Side-chain swaps in a minibinder against a TraB/GumN family protein

The site on this Flavobacteriaceae TraB/GumN family protein poses a mixed chemical problem. Methionines and other hydrophobic side chains lie among charges of both signs and polar loops, so a binder has to cover greasy surface while compensating the polar groups it takes out of water.

Target sequence: MISNIYLISIVHKEKGNCTSDSLYEILVRIKPDVVFCEVSPKMFESFKKGLIQSSLELNSINMLSKNHSFSFVAIDSYPAPNMNFRNQVNEMFDSIGKDEKHTNAWRKNNENTHKFGFEYLNSNENIMLFDELAKREKVMITQLGNSEYKNIYKKWLDFHDNRENEMLENINSYIERNKFEKAVFLCGSAHRKSFIYKIEQMNFNLNWIFQLPR

Starting binder, a 66-residue design with three helices: PSEEVKSLLAQIKEVWEASGVNQELFNLYMEAVELVKNSGGMSDEKLVAELKDRLDVAQRKLKRMQ

Predicted starting complex, target first:
């Protein structure tokens, strides 16, 4: 029997029509046996102990747990970057962010999230706006002519590529050891295109669903 | 810990919470907490400087997310 898994793109903070209640309604329609989430094991432990404020997705998971039985799997185990790299990334993106087209693409992304919620976050339009952001980042790095920024940008892409690969490897390890019928993978919408591509390249013994249930 | 150190930790926590509990900002906050716990042998002035740097990193990350 081949298990079903929904890839569900999220944001971590409520914005307009994108709410914990609306994610909860989506999760109820699926009734997953397993929830894989872009959250570290340490952050999930802190949440369980009541030590941190809830995120959009963790609040929805808490709501689901009151009426449904499922396994929660925190899969974002990739190590944090060092402070020097964080500073370099911030300096680079401060320069990139001076581009008006880059700012406009972020504004459109935020407006669509506010107005359309999860329907937008799980749409091709979301992917197209993040493609526009990446395009403007590359243009700005070329125009700035800063070889250090070119190197930092490559390292930043590699960091997220490795982090995404580890998350999918954690899912694969779970499915090798555990049986279930239905699962969800909750991930930030910026990763949607990359995860779809990587999932299509991998030989998972799963039926991945990229559309919201309905 | 000094009042300034406590204030800087609280500010870093507030940035992380404003992000919607972003994972990278969680890591930065927890590192700051550990830095303060393990600060034996570090002057208050040096600890404050380290925490100000971490707060700046967090604030710039949050700004980029919005």
């Amino acid at each position: 029997m081949i298990s079903n898994i929904y890839l569900i793109s999220i944001v971590h903070k409520e914005k307009g029509n994108c709410t914990s209640d609306s994610l909860y309604e989506i999760l109820v329609r699926i009734k997953p046996d397993v929830v894989f989430c872009e959250v570290s094991p340490k952050m999930f432990e802190s949440f369980k102990k009541g030590l941190i404020q809830s995120s959009l997705e963790l609040n929805s998971i808490n709501m689901l747990s009151k009426n449904h039985s499922f396994s929660f799997v925190a899969i974002d185990s990739y190590p944090a970057p060092n402070m020097n790299f964080r500073n370099q990334v911030n300096e680079m993106f401060d320069s990139i962010g001076k581009d008006e087209k880059h700012t406009n693409a972020w504004r459109k992304n935020n407006e669509n999230t506010h107005k359309f919620g999860f329907e937008y976050l799980n749409s091709n339009e979301n992917i197209m706006l993040f493609d526009e952001l990446a395009k403007r980042e590359k243009v700005m790095i070329t125009q700035l002519g800063n070889s250090e920024y070119k190197n930092i940008y490559k390292k930043w892409l590699d960091f997220h590529d490795n982090r995404e690969n580890e998350m999918l490897e954690n899912i694969n390890s779970y499915i090798e050891r555990n049986k279930f019928e239905k699962a969800v993978f909750l991930c930030g919408s910026a990763h949607r295109k990359s995860f779809i591509y990587k999932i299509e390249q991998m030989n998972f013994n799963l039926n991945w669903i990229f559309q919201l249930p309905r | 810990p000094s009042e300034e150190v406590k204030s800087l930790l609280a500010q870093i926590k507030e940035v992380w919470e404003a992000s919607g509990v972003n994972q990278e900002l969680f890591n930065l906050y927890m590192e700051a907490v550990e830095l303060v716990k393990n600060s034996g042998g570090m002057s208050d002035e040096k600890l404050v400087a380290e925490l100000k740097d971490r707060l700046d990193v967090a604030q710039r990350k949050l700004k980029r997310m919005q």

All structures and binding outcomes here were computed, and none was measured. Each variant carried one swap in the binder, made on the best design so far and compared with it.

With Arg60 to Ala, the modelled complex seemed far more loosely bound. On helix 3, the arginine had lain against the target's Asn90 and formed a salt bridge with its Asp94. Alanine has neither the reach nor the charge for that, which may be why the variant could not be placed reliably.

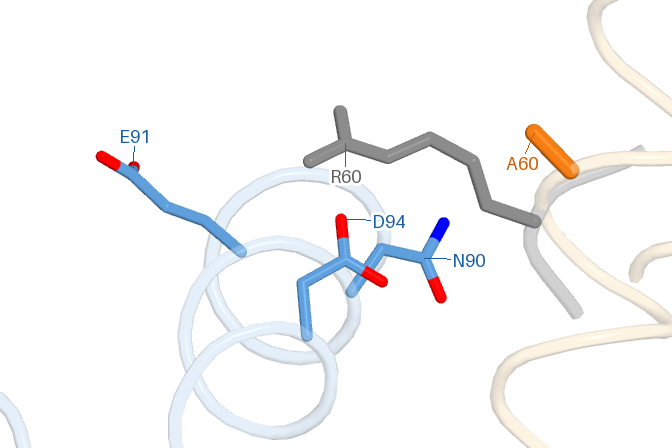
Arg60 to Ala, with the old side chain gray, the new one orange, and target residues Asn90, Glu91 and Asp94 blue. Each close-up shows one of several predicted models, with close polar atoms joined by dashes; a bond that most other predictions lack is treated as absent in the text.

Consider Glu17 to Thr, which tended to leave predicted binding alone. The helix 1 glutamate had rested on the target's Gln53, which the shorter threonine only grazed, so that packing probably contributed little. Glu17 stayed.

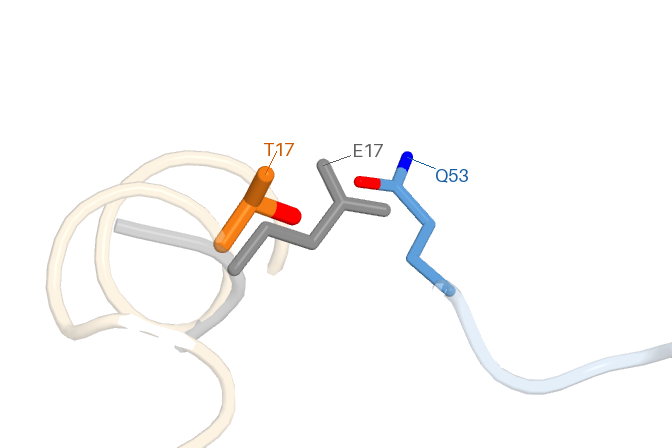
Glu17 to Thr beside the target's Gln53.

Arg54 to Tyr was expected to improve binding. Both side chains reached from helix 3 to the target's Met83, but arginine also put a positive charge near the target's Arg86. Tyrosine plausibly kept the packing without the repulsion, and the binder's Leu28 now settled against Arg86. The swap was carried forward.

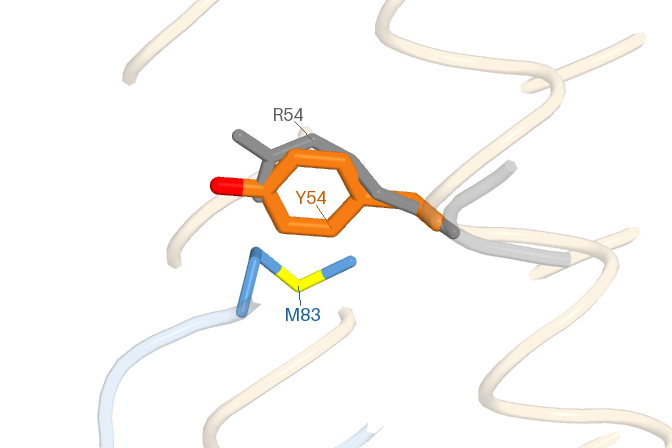
Arg54 to Tyr beside the target's Met83.

For Gly20 to Gln, the model expected binding to fall. This loop glycine had only skimmed the target's His12, Lys13 and Ser55. Glutamine packed against that lysine, but the backbone hydrogen bond to it from the binder's Ala18 was lost. Farther away, binder Asp53 lost its hydrogen bond to target Asn87, and a new salt bridge from binder Arg60 to target Glu91 apparently did not compensate.

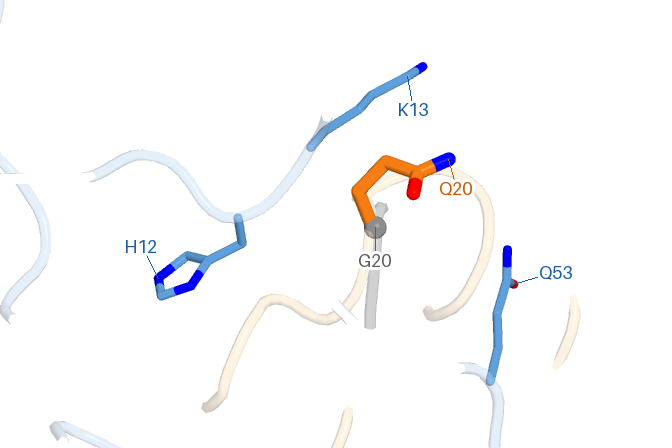
Gly20 to Gln with the target's His12, Lys13 and Gln53.

The next swap was Glu31 to Ile, and the predicted outcome was a steep decline in binding. The helix 2 glutamate had formed a salt bridge with the target's Arg86. No dependable arrangement emerged with isoleucine, perhaps because a hydrocarbon offers that charge no partner.

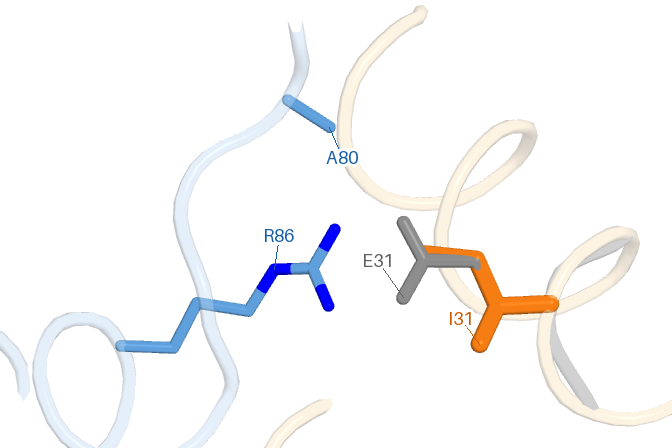
Glu31 to Ile, laid onto the earlier design's pose, with the target's Ala80 and Arg86.

Taken on its own, Gln23 to Ile appeared to disfavor binding in the model. From helix 2, glutamine had hydrogen-bonded to both the backbone and side chain of the target's Ser40. Isoleucine packed among the target's Val39, Ser40, Met43 and Asp76, but packing seemed a poor substitute for those bonds.

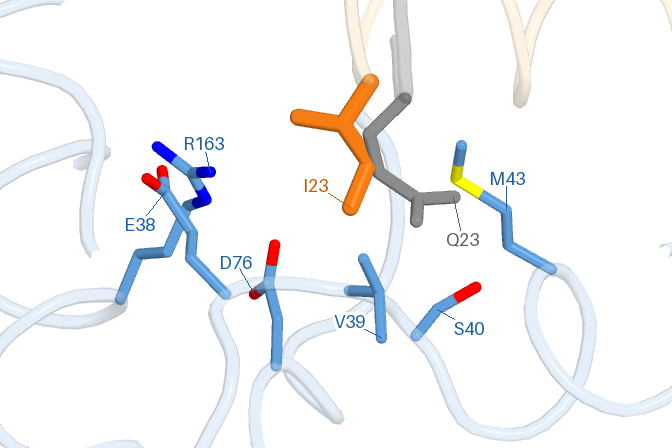
Gln23 to Ile among the target's Val39, Ser40, Met43 and Asp76.

With Asp53 to Glu, the computed complex seemed about as tightly bound. The longer helix 3 acid kept the hydrogen bond to the target's Asn87 and reached its Met83. Meanwhile, the binder's Glu17 and Phe26 slipped off the target's Gln53 and Ile52, respectively, possibly cancelling the gain. Asp53 stayed.

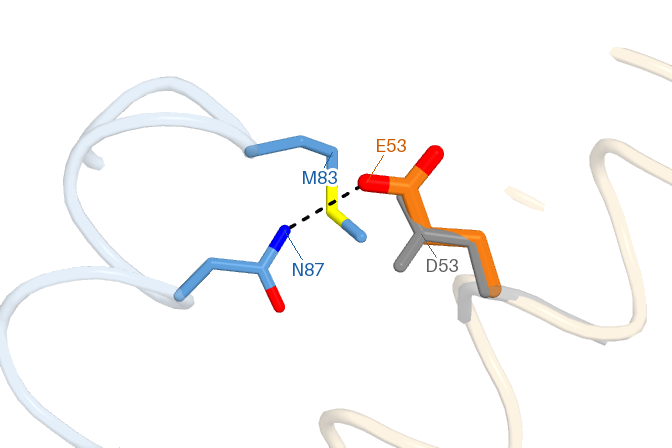
Asp53 to Glu with the target's Met83 and Asn87.

Leu28 to Ile tended to improve predicted binding. Both isomers leaned from helix 2 on the target's Arg86, and the binder's Asp53 gained packing against target Met83. Branching nearer the backbone may have given a snugger fit, though the contacts say little about why. Ile28 joined Tyr54 in the best design so far.

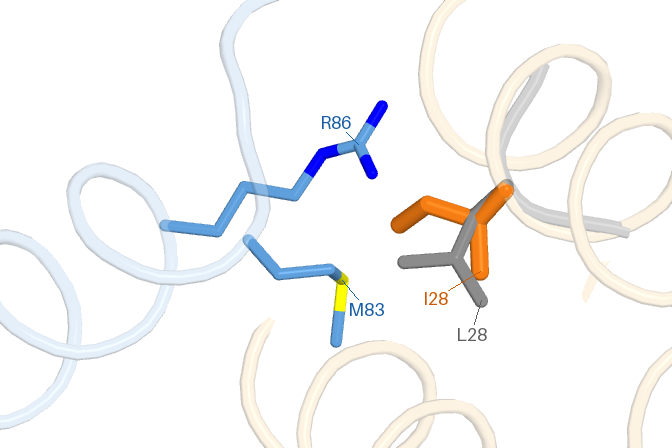
Leu28 to Ile with the target's Met83 and Arg86.

Tyr54 to Arg, a return to the starting residue, was expected to weaken binding greatly. Arginine still touched the target's Met83 but again brought like charge near its Arg86, and the binder's Asp53 came away from Met83. This supported repulsion as the trouble with arginine here.

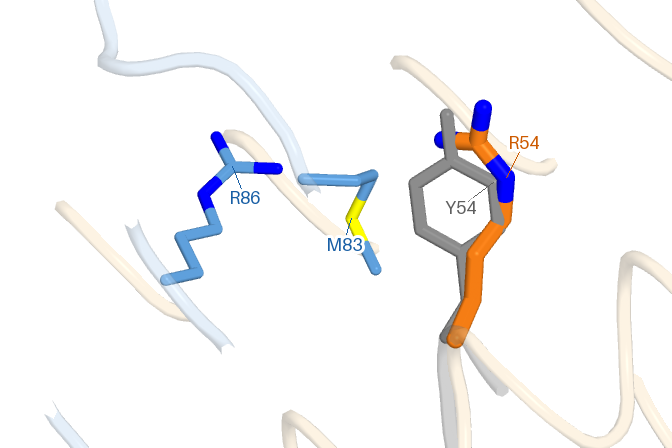
Tyr54 to Arg with the target's Met83 and Arg86.

For Met65 to His, binding was predicted to fall. At the end of helix 3, methionine had scarcely reached the target's Lys15, whereas histidine lay against its Trp106. The contacts do not explain the loss.

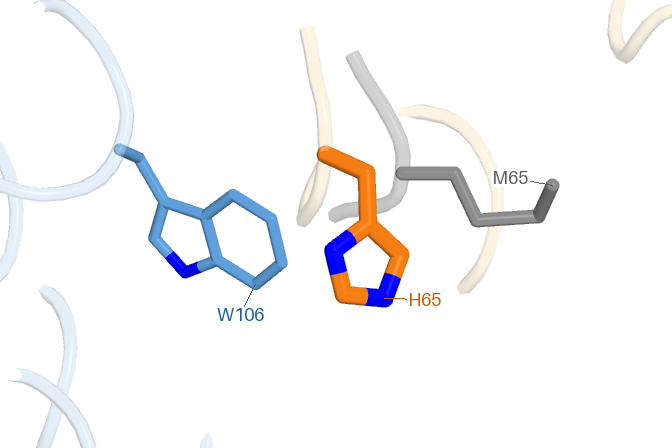
Met65 to His beside the target's Trp106.

Another variant changed Gln23 to Tyr, and computed binding declined sharply. The ring packed against the target's His12, Val39 and Met43, and the tyrosine hydrogen-bonded to its Ser55 and Glu57 instead of Ser40. The binder also lost the bond from Ala18 to target Lys13 and the packing of Asp53 on target Met83, suggesting that the bulkier residue disturbed its seating.

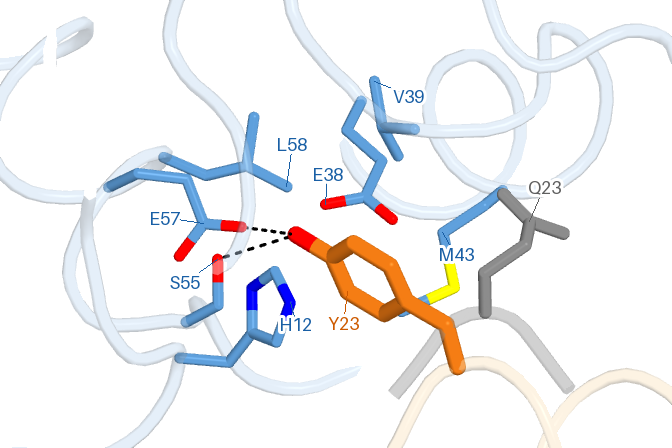
Gln23 to Tyr among the target's His12, Val39, Met43, Ser55 and Glu57.

By itself, Glu31 to Arg appeared strongly unfavorable for modelled binding. It replaced the salt-bridge partner of the target's Arg86 with a like charge, and the prediction gave no trustworthy placement. Since neutral isoleucine had also fared badly, losing the acid may be explanation enough.

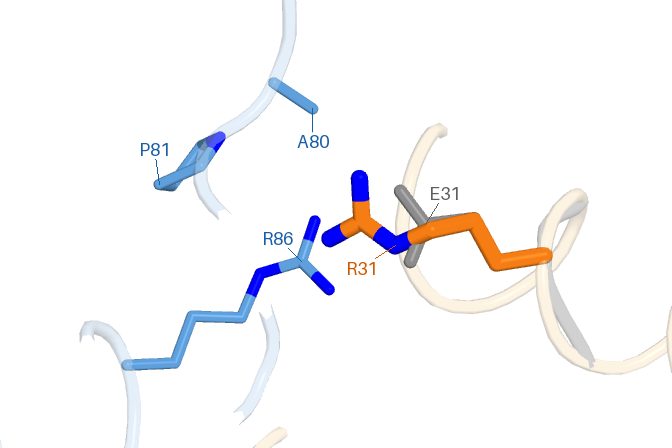
Glu31 to Arg, laid onto the earlier design's pose, with the target's Ala80, Pro81 and Arg86.

With Gln23 to Arg, the predicted complex seemed much more loosely bound. Arginine formed a salt bridge with the target's Asp76 and a hydrogen bond to its Tyr78 backbone, but approached its positively charged Arg163. Binder Asp53 again left target Met83. Isoleucine, tyrosine and arginine had all given up the bonds to target Ser40, the likeliest common cause.

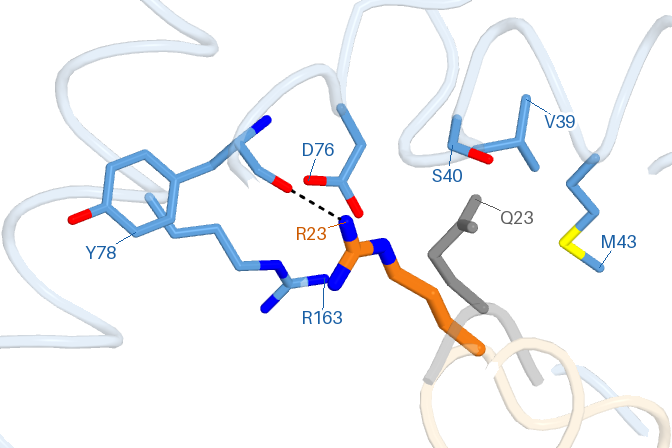
Gln23 to Arg among the target's Ser40, Asp76, Tyr78 and Arg163.

Consider Gly20 to Tyr, which tended to worsen computed binding. Like glutamine, tyrosine packed against the target's Lys13 while binder Ala18 lost its backbone bond to that residue. Binder Asp53 also parted from target Met83. The loop may need glycine's small size or backbone freedom to hold Ala18 in position.

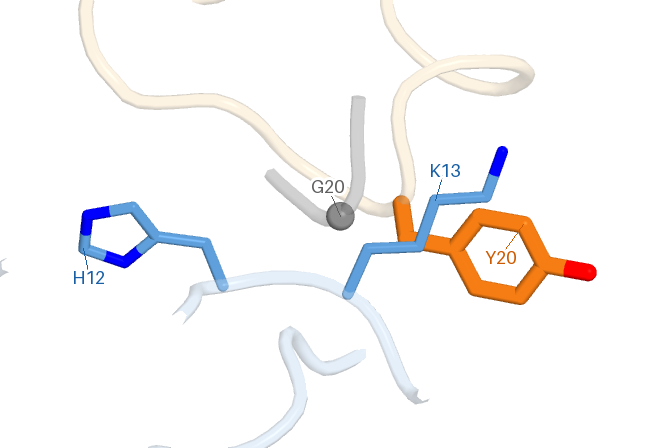
Gly20 to Tyr with the target's His12 and Lys13.

Trp16 to Met was expected to improve binding substantially. In the best design so far, this helix 1 tryptophan only brushed the target's Met43, whereas methionine packed against its Ile52. The binder's Lys13 gained a hydrogen bond to the backbone of target Leu51, and target Tyr78 picked up packing from binder Gln23 and a hydrogen bond from binder Glu24. Although binder Asn27 left target Ala80, the slimmer, flexible side chain probably let the helices seat better. Met16 was kept.

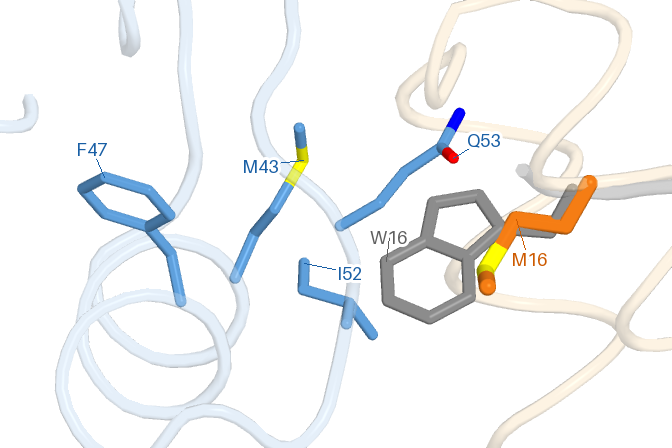
Trp16 to Met with the target's Met43, Phe47, Ile52 and Gln53.

For Phe26 to Tyr, the model expected binding to hold. Either ring packed from helix 2 against the target's Lys42, Met43, Ser46 and Ile52, and tyrosine added hydrogen bonds to Ser46 and the Lys42 backbone. These may have been offset as binder Lys13 lost its bond to target Leu51 and binder Arg64 its packing on target Asn90. Phe26 stayed.

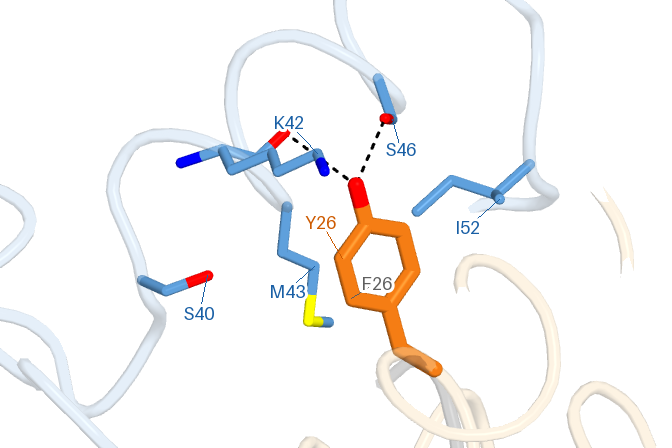
Phe26 to Tyr with the target's Lys42, Met43, Ser46 and Ile52.

The binder's terminal residue was changed, Gln66 to Arg, and predicted binding was essentially unchanged. A backbone hydrogen bond to the target's Asn110 gave way to a glancing contact with its Trp106, and binder Arg64 stopped packing on target Asn90. Neither loss seemed to matter much, and the swap was not kept.

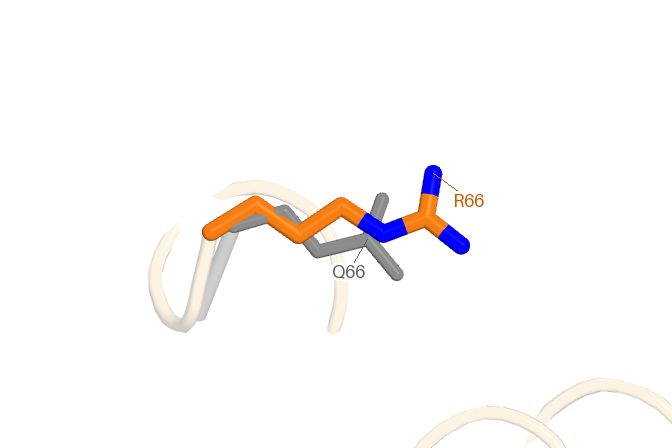
Gln66 to Arg, with no target residue close enough to be drawn.

The best design overall combined Arg54 to Tyr, Leu28 to Ile and Trp16 to Met. Its interface was modelled with confidence, and it was predicted to bind far better than the start.

Final sequence: PSEEVKSLLAQIKEVMEASGVNQELFNIYMEAVELVKNSGGMSDEKLVAELKDYLDVAQRKLKRMQ

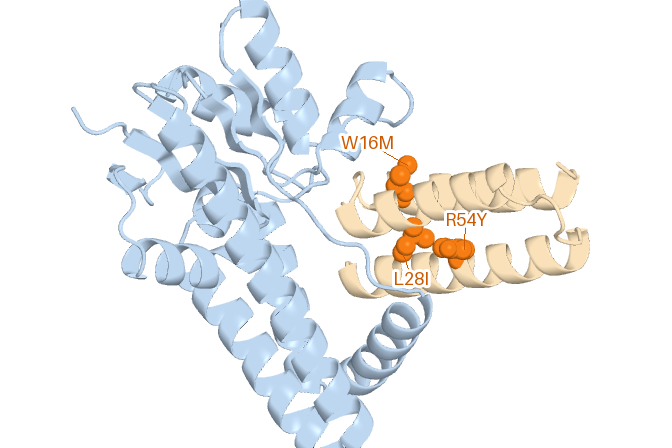
The whole final complex, with the target pale blue, the binder pale orange, and the changed side chains Met16, Ile28 and Tyr54 as orange spheres.

Against this target, the predictions favor matched charges: an acid at binder position 31 for target Arg86, arginine at 60 for target Asp94, and an uncharged residue such as tyrosine at 54 against target Met83. They favor glutamine at 23 to hydrogen-bond with target Ser40, and glycine at 20 in the loop. For packing, they prefer methionine to tryptophan at 16, by target Ile52, and isoleucine to leucine at 28, by target Arg86, while accepting phenylalanine or tyrosine at 26. Binder positions 17, 53 and 66 tolerated the swaps tried. The predictions argue against positive charge near target Arg86, histidine at 65, and large side chains at 20 or replacements at 23 that gain contacts at the expense of existing hydrogen bonds.